# Side-chain changes in a nanobody directed at a bacterial DUF488 protein

The surface covered by the nanobody on its target, a bacterial DUF488 domain-containing protein, comprised a short strand, a helix bearing arginines, and loops with aromatic and charged side chains. All structures and binding effects described here were predicted, not measured, and may be mistaken.

Target sequence: MLYTASFYHPDHWVGTAYRISRAHPRGQRTNWETQPFLYPSRQLLTEYRDGDVDFAGLTERYREELRTNYNWEADFQDWLNSLKPDEDYTLLCFEPEGEPCHRRVAAAWLLETLPELKLGQMR

Starting nanobody: EVQLVESGGGLVQPGGSLRLSCAASGRTDSINFMAWYRQAPGKGRELVAGINSRGSKLYADSVKGRFTISRDNAKNTLYLQMNSLRPEDTAVYYCAAFVLTDNTVSPNDFWITVYWGQGTLVTVSS

Here is the predicted structure of the unmutated complex.
């Protein structure tokens, strides 16, 4: 199943955890994997943080970034094919539960792209 | 590098009001998100309310309509107006600041650090 969580709530992580944020915590537990192909670009994050784009605009552009990575990056395609429908995965970023966050956009995109994956808890 | 000092806690009767303040000092221009958390005895810390650098606000379901978060950017101060207080609101309230800085090891990335205040006790009891 596919989950999302904050990396500040490790009691909510299920299965293999992937940090998908460009934000690297200091002193945080590091028993996660990383998936850089799921990182939003630095430029997009900066525009969102500065208020130049709202969350709807971030969602649209981030999905375009994911589509581009999917179409052109063999290593990303290989990683996607390695995901097993009977295993659990959690996507991590720093935003508190309830704050708009790209991790839920990434989860929706993965479920669309890999229809055998099932949704767990989105936090 | 960021220091947070909470104030405004105290003893109040049910239905009463309190206003918490959190003064931020140091490198406050890098703060991405500020929030109030609370911790009741025997429980973990829970998010109460947050405000991001864009001014968007977030509330826990248990406090919606009763609590209002705000930030005075000129004073670098975060506020929590707590109205219609209930005994279950009794907790130590903590201010938190989520700070993003440039990552010199991975220049396309950021460091994120969470700074905490020392907490202020709120007791709601008759």
């Amino acid at each position: 199943m596919l989950y999302t969580a904050s990396f500040y709530h490790p009691d909510h992580w299920v299965g293999t955890a992937y940090r998908i944020s460009r934000a690297h915590p200091r002193g945080q537990r590091t028993n996660w994997e990383t998936q850089p192909f799921l990182y939003p670009s630095r430029q997009l994050l900066t525009e969102y943080r500065d208020g130049d784009v709202d969350f709807a605009g971030l969602t649209e552009r981030y999905r375009e970034e994911l589509r581009t990575n999917y179409n052109w990056e063999a290593d990303f395609q290989d990683w996607l094919n390695s995901l097993k429908p009977d295993e659990d995965y959690t996507l991590l970023c720093f935003e508190p539960e309830g704050e708009p966050c790209h991790r839920r956009v990434a989860a929706a995109w993965l479920l669309e792209t890999l229809p055998e994956l099932k949704l767990g808890q989105m936090r | 590098e960021v220091q947070l000092v909470e104030s405004g806690g105290g003893l109040v009767q049910p239905g009463g009001s309190l206003r918490l303040s959190c003064a931020a000092s140091g490198r406050t221009d890098s703060i991405n998100f500020m929030a109030w958390y609370r911790q009741a005895p025997g429980k973990g810390r829970e998010l109460v309310a947050g405000i991001n650098s864009r001014g968007s606000k977030l509330y826990a379901d248990s406090v919606k309509g009763r609590f209002t978060i705000s930030r005075d950017n000129a004073k670098n101060t975060l506020y929590l107006q707590m109205n219609s207080l209930r005994p279950e609101d009794t907790a130590v309230y903590y201010c938190a600041a989520f700070v993003l800085t440039d990552n010199t090891v991975s220049p396309n990335d950021f460091w994120i650090t969470v700074y905490w205040g020392q907490g202020t006790l709120v007791t709601v009891s008759s």

Residues were numbered sequentially along each chain, without an antibody scheme. Initially, the binder's CDR3 paired its backbone with target R22 and H24, CDR2 reached target Y48 and R49 in the helix, and CDR1 lay against target F94, P96 and E99. Each mutant was made from, and compared with, the best design so far, termed the parent sequence.

(1) According to the structural model, F110L greatly decreased binding. In CDR3, F110 had rested against target R22, R42 and R49, whereas the mutant could not be placed reliably. A flat aromatic ring probably suited these arginines better than branched leucine.

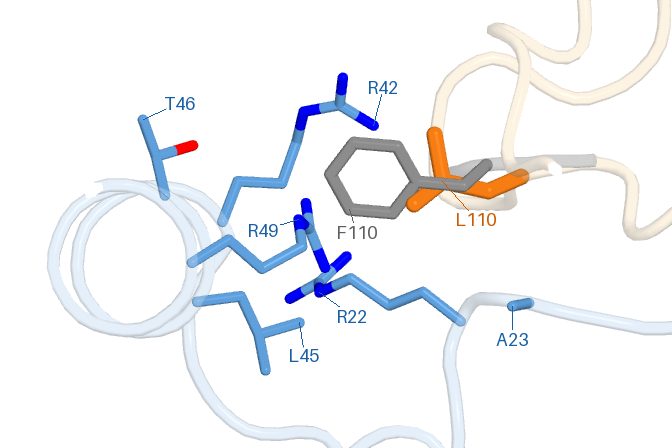
Binder F110L beside target R22, R42 and R49, with the old side chain gray, the new one orange and target residues blue. Only one of the repeated predictions is pictured each time, with dashes for its possible hydrogen bonds; the text goes by what most predictions agree on, which may be fewer bonds.

(2) The F110W mutant was predicted to bind better and became the parent sequence. Tryptophan kept the backbone hydrogen bonds to target R22 and H24 and the packing against R22 and R42, but exchanged R49 for L45. Its larger ring may have helped by reaching this nonpolar helix residue, although contacts also shifted elsewhere, including a new hydrogen bond from binder N103 to target H24.

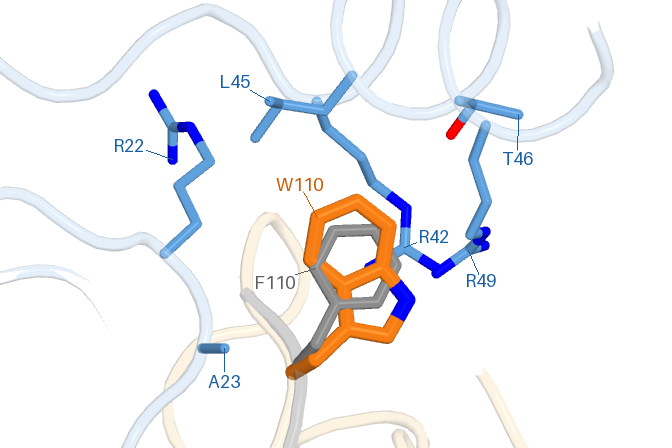
Binder F110W beside target R22, R42, L45 and R49.

(3) The modelled outcome of S53Y, R54S and N108T for engagement of the target was a large loss. Binder S53 had hydrogen-bonded to the backbone of target R49, and binder R54 to that of target Y48 and V53, while binder N108 only grazed the surface. No dependable complex emerged. Disruption of the CDR2 bonds was plausible, but no single change could be blamed.

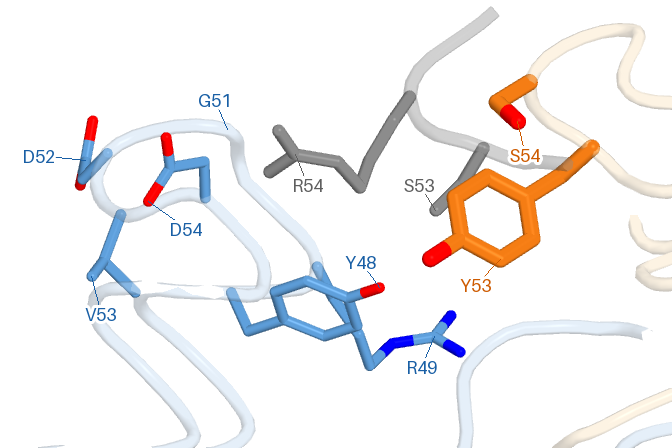
Binder S53Y and R54S beside target Y48, R49 and V53.

(4) Binding was computed for N52W, which hurt it severely. In CDR2, N52 had formed a hydrogen bond with target E99. The mutant's position was uncertain, but tryptophan was probably too bulky to reproduce this polar contact.

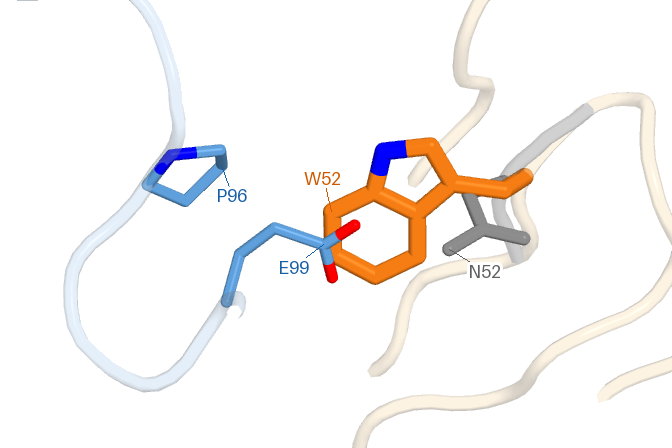
Binder N52W, laid onto the parent's pose, beside target P96 and E99.

(5) Under F33Y, the predicted affinity fell. In CDR1, F33 had lain against target P96 and E99. Tyrosine added only a hydroxyl group, and without a trustworthy model of the complex the loss went unexplained.

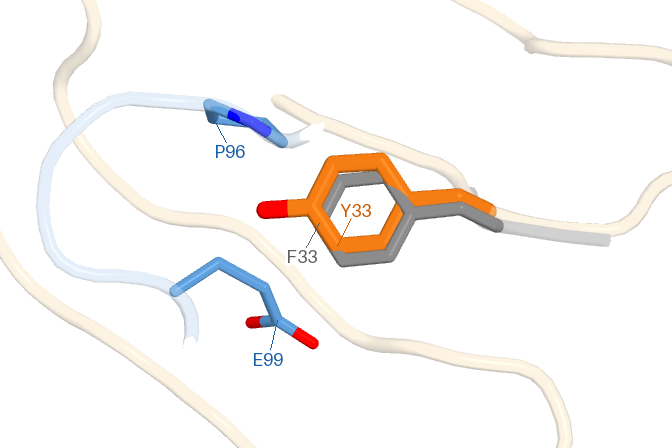
Binder F33Y beside target P96 and E99.

(6) The outcome of F33Y, N108D and V114L together was a large predicted gain in binding, and all three entered the parent sequence. Binder Y33 retained the packing against target P96 and E99 and added a hydrogen bond to E99. Binder D108 remained peripheral, L114 took over valine's contact with target Y8, and binder F98 gained contact with target P96. Since F33Y alone had been unfavorable, its effect apparently depended on the accompanying changes.

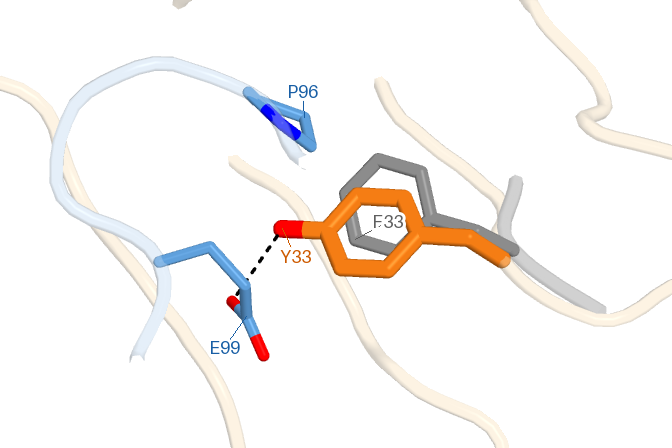
The F33Y change of the triple mutant beside target P96 and E99.

(7) According to the model, L100F sharply decreased binding. In CDR3, L100 had packed against target R49. The mutant had no well-defined placement, perhaps because a larger, rigid ring did not fit there.

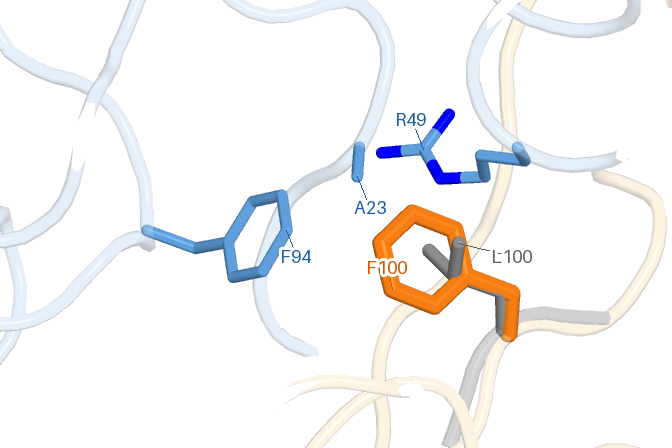
Binder L100F beside target A23, R49 and F94.

(8) The L114V mutant was predicted to bind far worse and was dropped. This reversion shortened the side chain lying against target Y8 and left the complex uncertain. It isolated one change from mutant 6, showing that leucine mattered in this background, probably through its longer reach toward the ring.

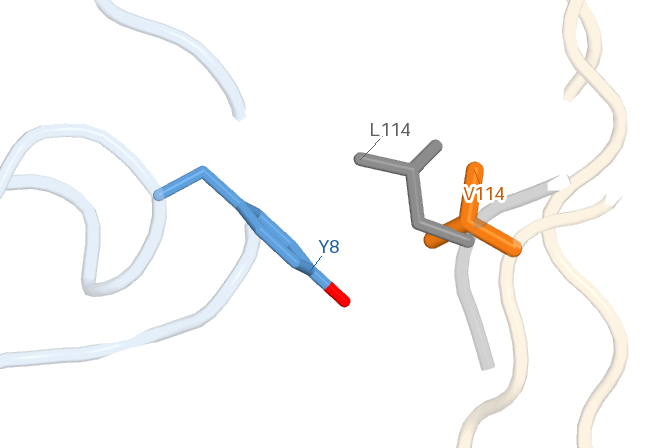
Binder L114V beside target Y8.

(9) The computed outcome of W110L for target engagement was a large loss. Leucine touched target A23 and kept the backbone bond to H24, but lost the backbone bond to R22 and the packing against R22, R42 and L45. Neighboring binder D109 also lost its packing against target R22 and its hydrogen bond to H24, suggesting that the ring had steadied this stretch of CDR3.

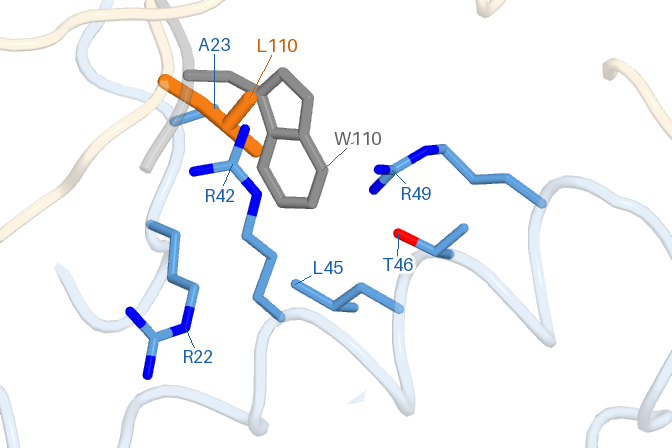
Binder W110L beside target R22, A23, R42 and L45.

(10) Binding was modelled for R54G, F98Y and N103D, which together hurt it. Glycine gave up the arginine's hydrogen bonds to the backbone of target Y48 and V53, along with all its packing. Binder Y98 kept target Y8 and P96 but lost F94, while binder D103 gained a hydrogen bond to target H24 as binder D109 lost one. Removal of the arginine was a likely contributor, though it was not tested alone.

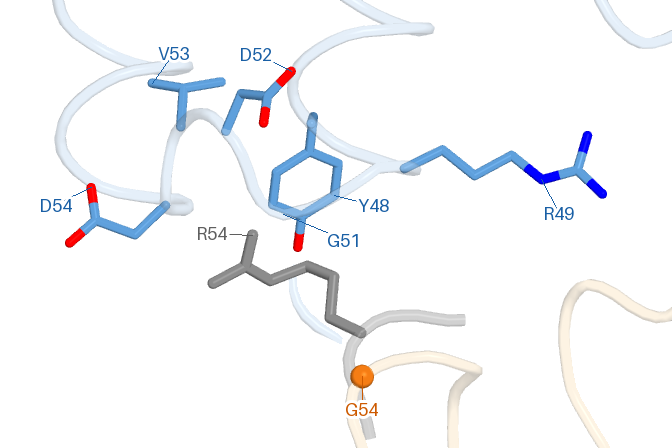
Binder R54G beside target Y48, R49, G51, V53 and D54.

(11) Under N103R, D109E and L114V, the expected affinity dropped steeply. Binder D109 had formed a salt bridge with target R22 and hydrogen bonds with H24 and R42, whereas binder N103 merely brushed target H24. The mutant could not be positioned with confidence. Because L114V was already very damaging alone, the other changes could not be judged.

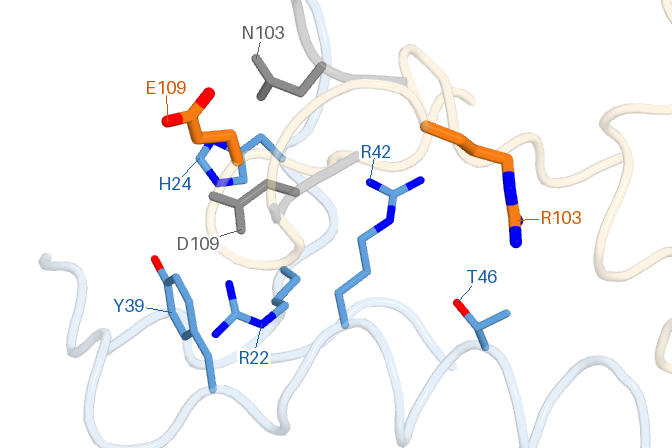
Binder D109E and N103R, laid onto the parent's pose, beside target R22, H24 and R42.

(12) The outcome of L58Y, W110L and T113K was a large loss of predicted binding. Binder L58 had lain against target G98 and E99, and binder T113 had scarcely reached target Y8 and R26. No reliable arrangement was found, and loss of the ring at binder position 110 could have sufficed to explain the result.

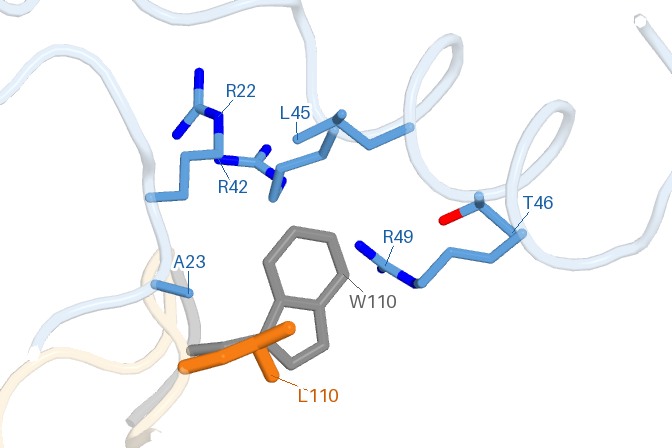
The W110L change of the triple mutant beside target R22, R42 and L45.

(13) According to the structural model, S53N greatly decreased binding. Serine had hydrogen-bonded to the backbone of target R49, and the mutant's contacts could not be established. Asparagine can also donate hydrogen bonds, so the site probably required serine's small size as well as its polarity.

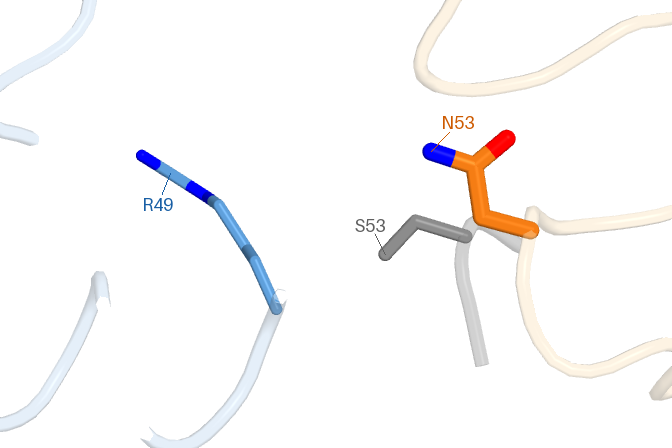
Binder S53N beside target R49.

(14) The W110F mutant brought no real predicted gain or loss, and the parent sequence kept tryptophan. Phenylalanine preserved the backbone bonds and the packing against target R22 and R42, touching A23 instead of L45. The advantage of tryptophan in mutant 2 thus seemed to depend on background, with aromatic character the more consistent requirement.

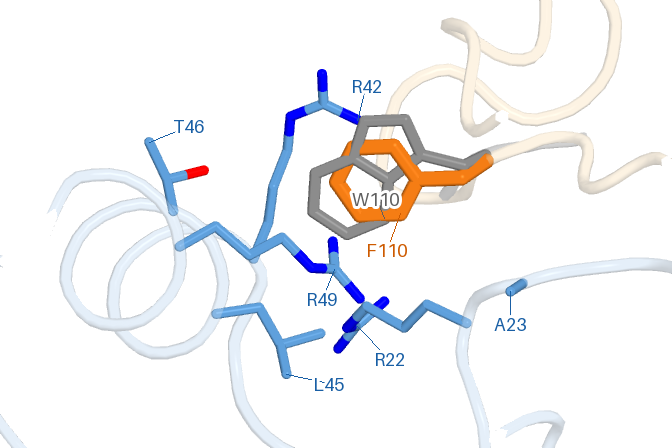
Binder W110F beside target R22, A23, R42 and L45.

(15) The predicted outcome of I112V for engagement of the target was an improvement, and the change joined the parent sequence. Valine no longer packed against target H24 but retained F7, A23, P25 and F94, as well as the backbone bonds to H24 and R26. Binder N32 and L100 gained contact with target F94, and binder W110 with target A23. The smaller side chain may have let its neighbors settle closer.

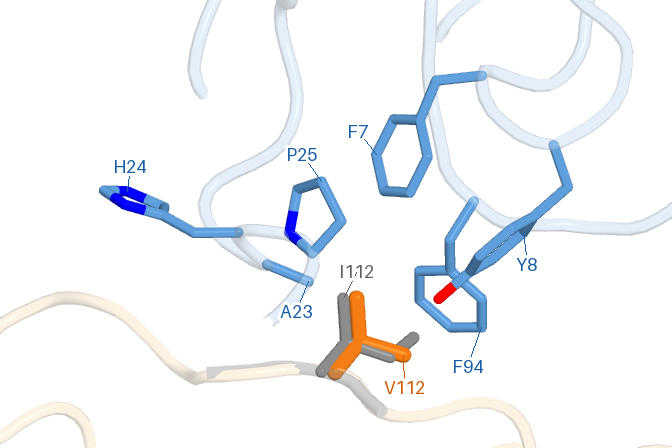
Binder I112V beside target F7, A23, H24, P25 and F94.

(16) Binding was computed for N103Q, which hurt it greatly. Asparagine had made only glancing contact with target H24, yet the slightly longer glutamine left no dependable complex. The contacts did not explain this sensitivity.

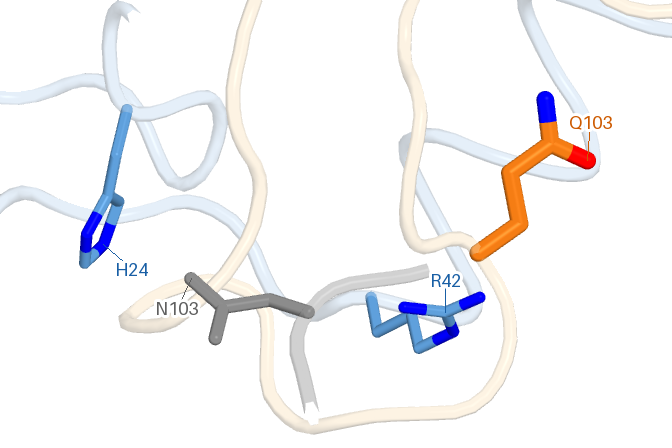
Binder N103Q, laid onto the parent's pose, beside target H24 and R42.

The best design overall was mutant 15, which carried F33Y, N108D, F110W, I112V and V114L. Its interface was modelled with confidence, and it was predicted to bind far better than the starting nanobody.

Final sequence: EVQLVESGGGLVQPGGSLRLSCAASGRTDSINYMAWYRQAPGKGRELVAGINSRGSKLYADSVKGRFTISRDNAKNTLYLQMNSLRPEDTAVYYCAAFVLTDNTVSPDDWWVTLYWGQGTLVTVSS

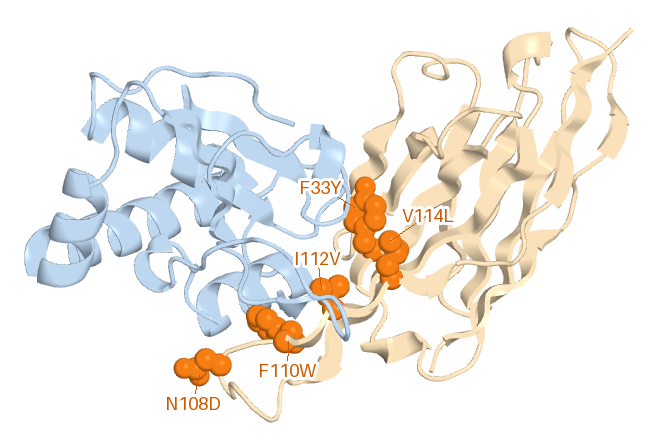
The final complex, with the target pale blue, the binder pale orange and side chains differing from the start as orange spheres.

The predictions favored a CDR3 whose backbone paired with target R22, H24 and R26, supported by closely sized side chains. These were an aromatic ring at binder position 110 against target R22 and R42, compact valine at 112 against target F7 and F94, leucine at 114 against target Y8, and leucine at 100 against target R49. Acidic binder D102 and D109 complemented target R42 and R22, although neither was tested alone. Outside CDR3, the favored binder kept small polar N52 and S53 and the long hydrogen-bond donor R54, while Y33 was favored only alongside D108 and L114. The predictions argued against leucine at binder position 110, larger side chains at 52, 53 and 100, glutamine at 103 and, less certainly, removal of R54.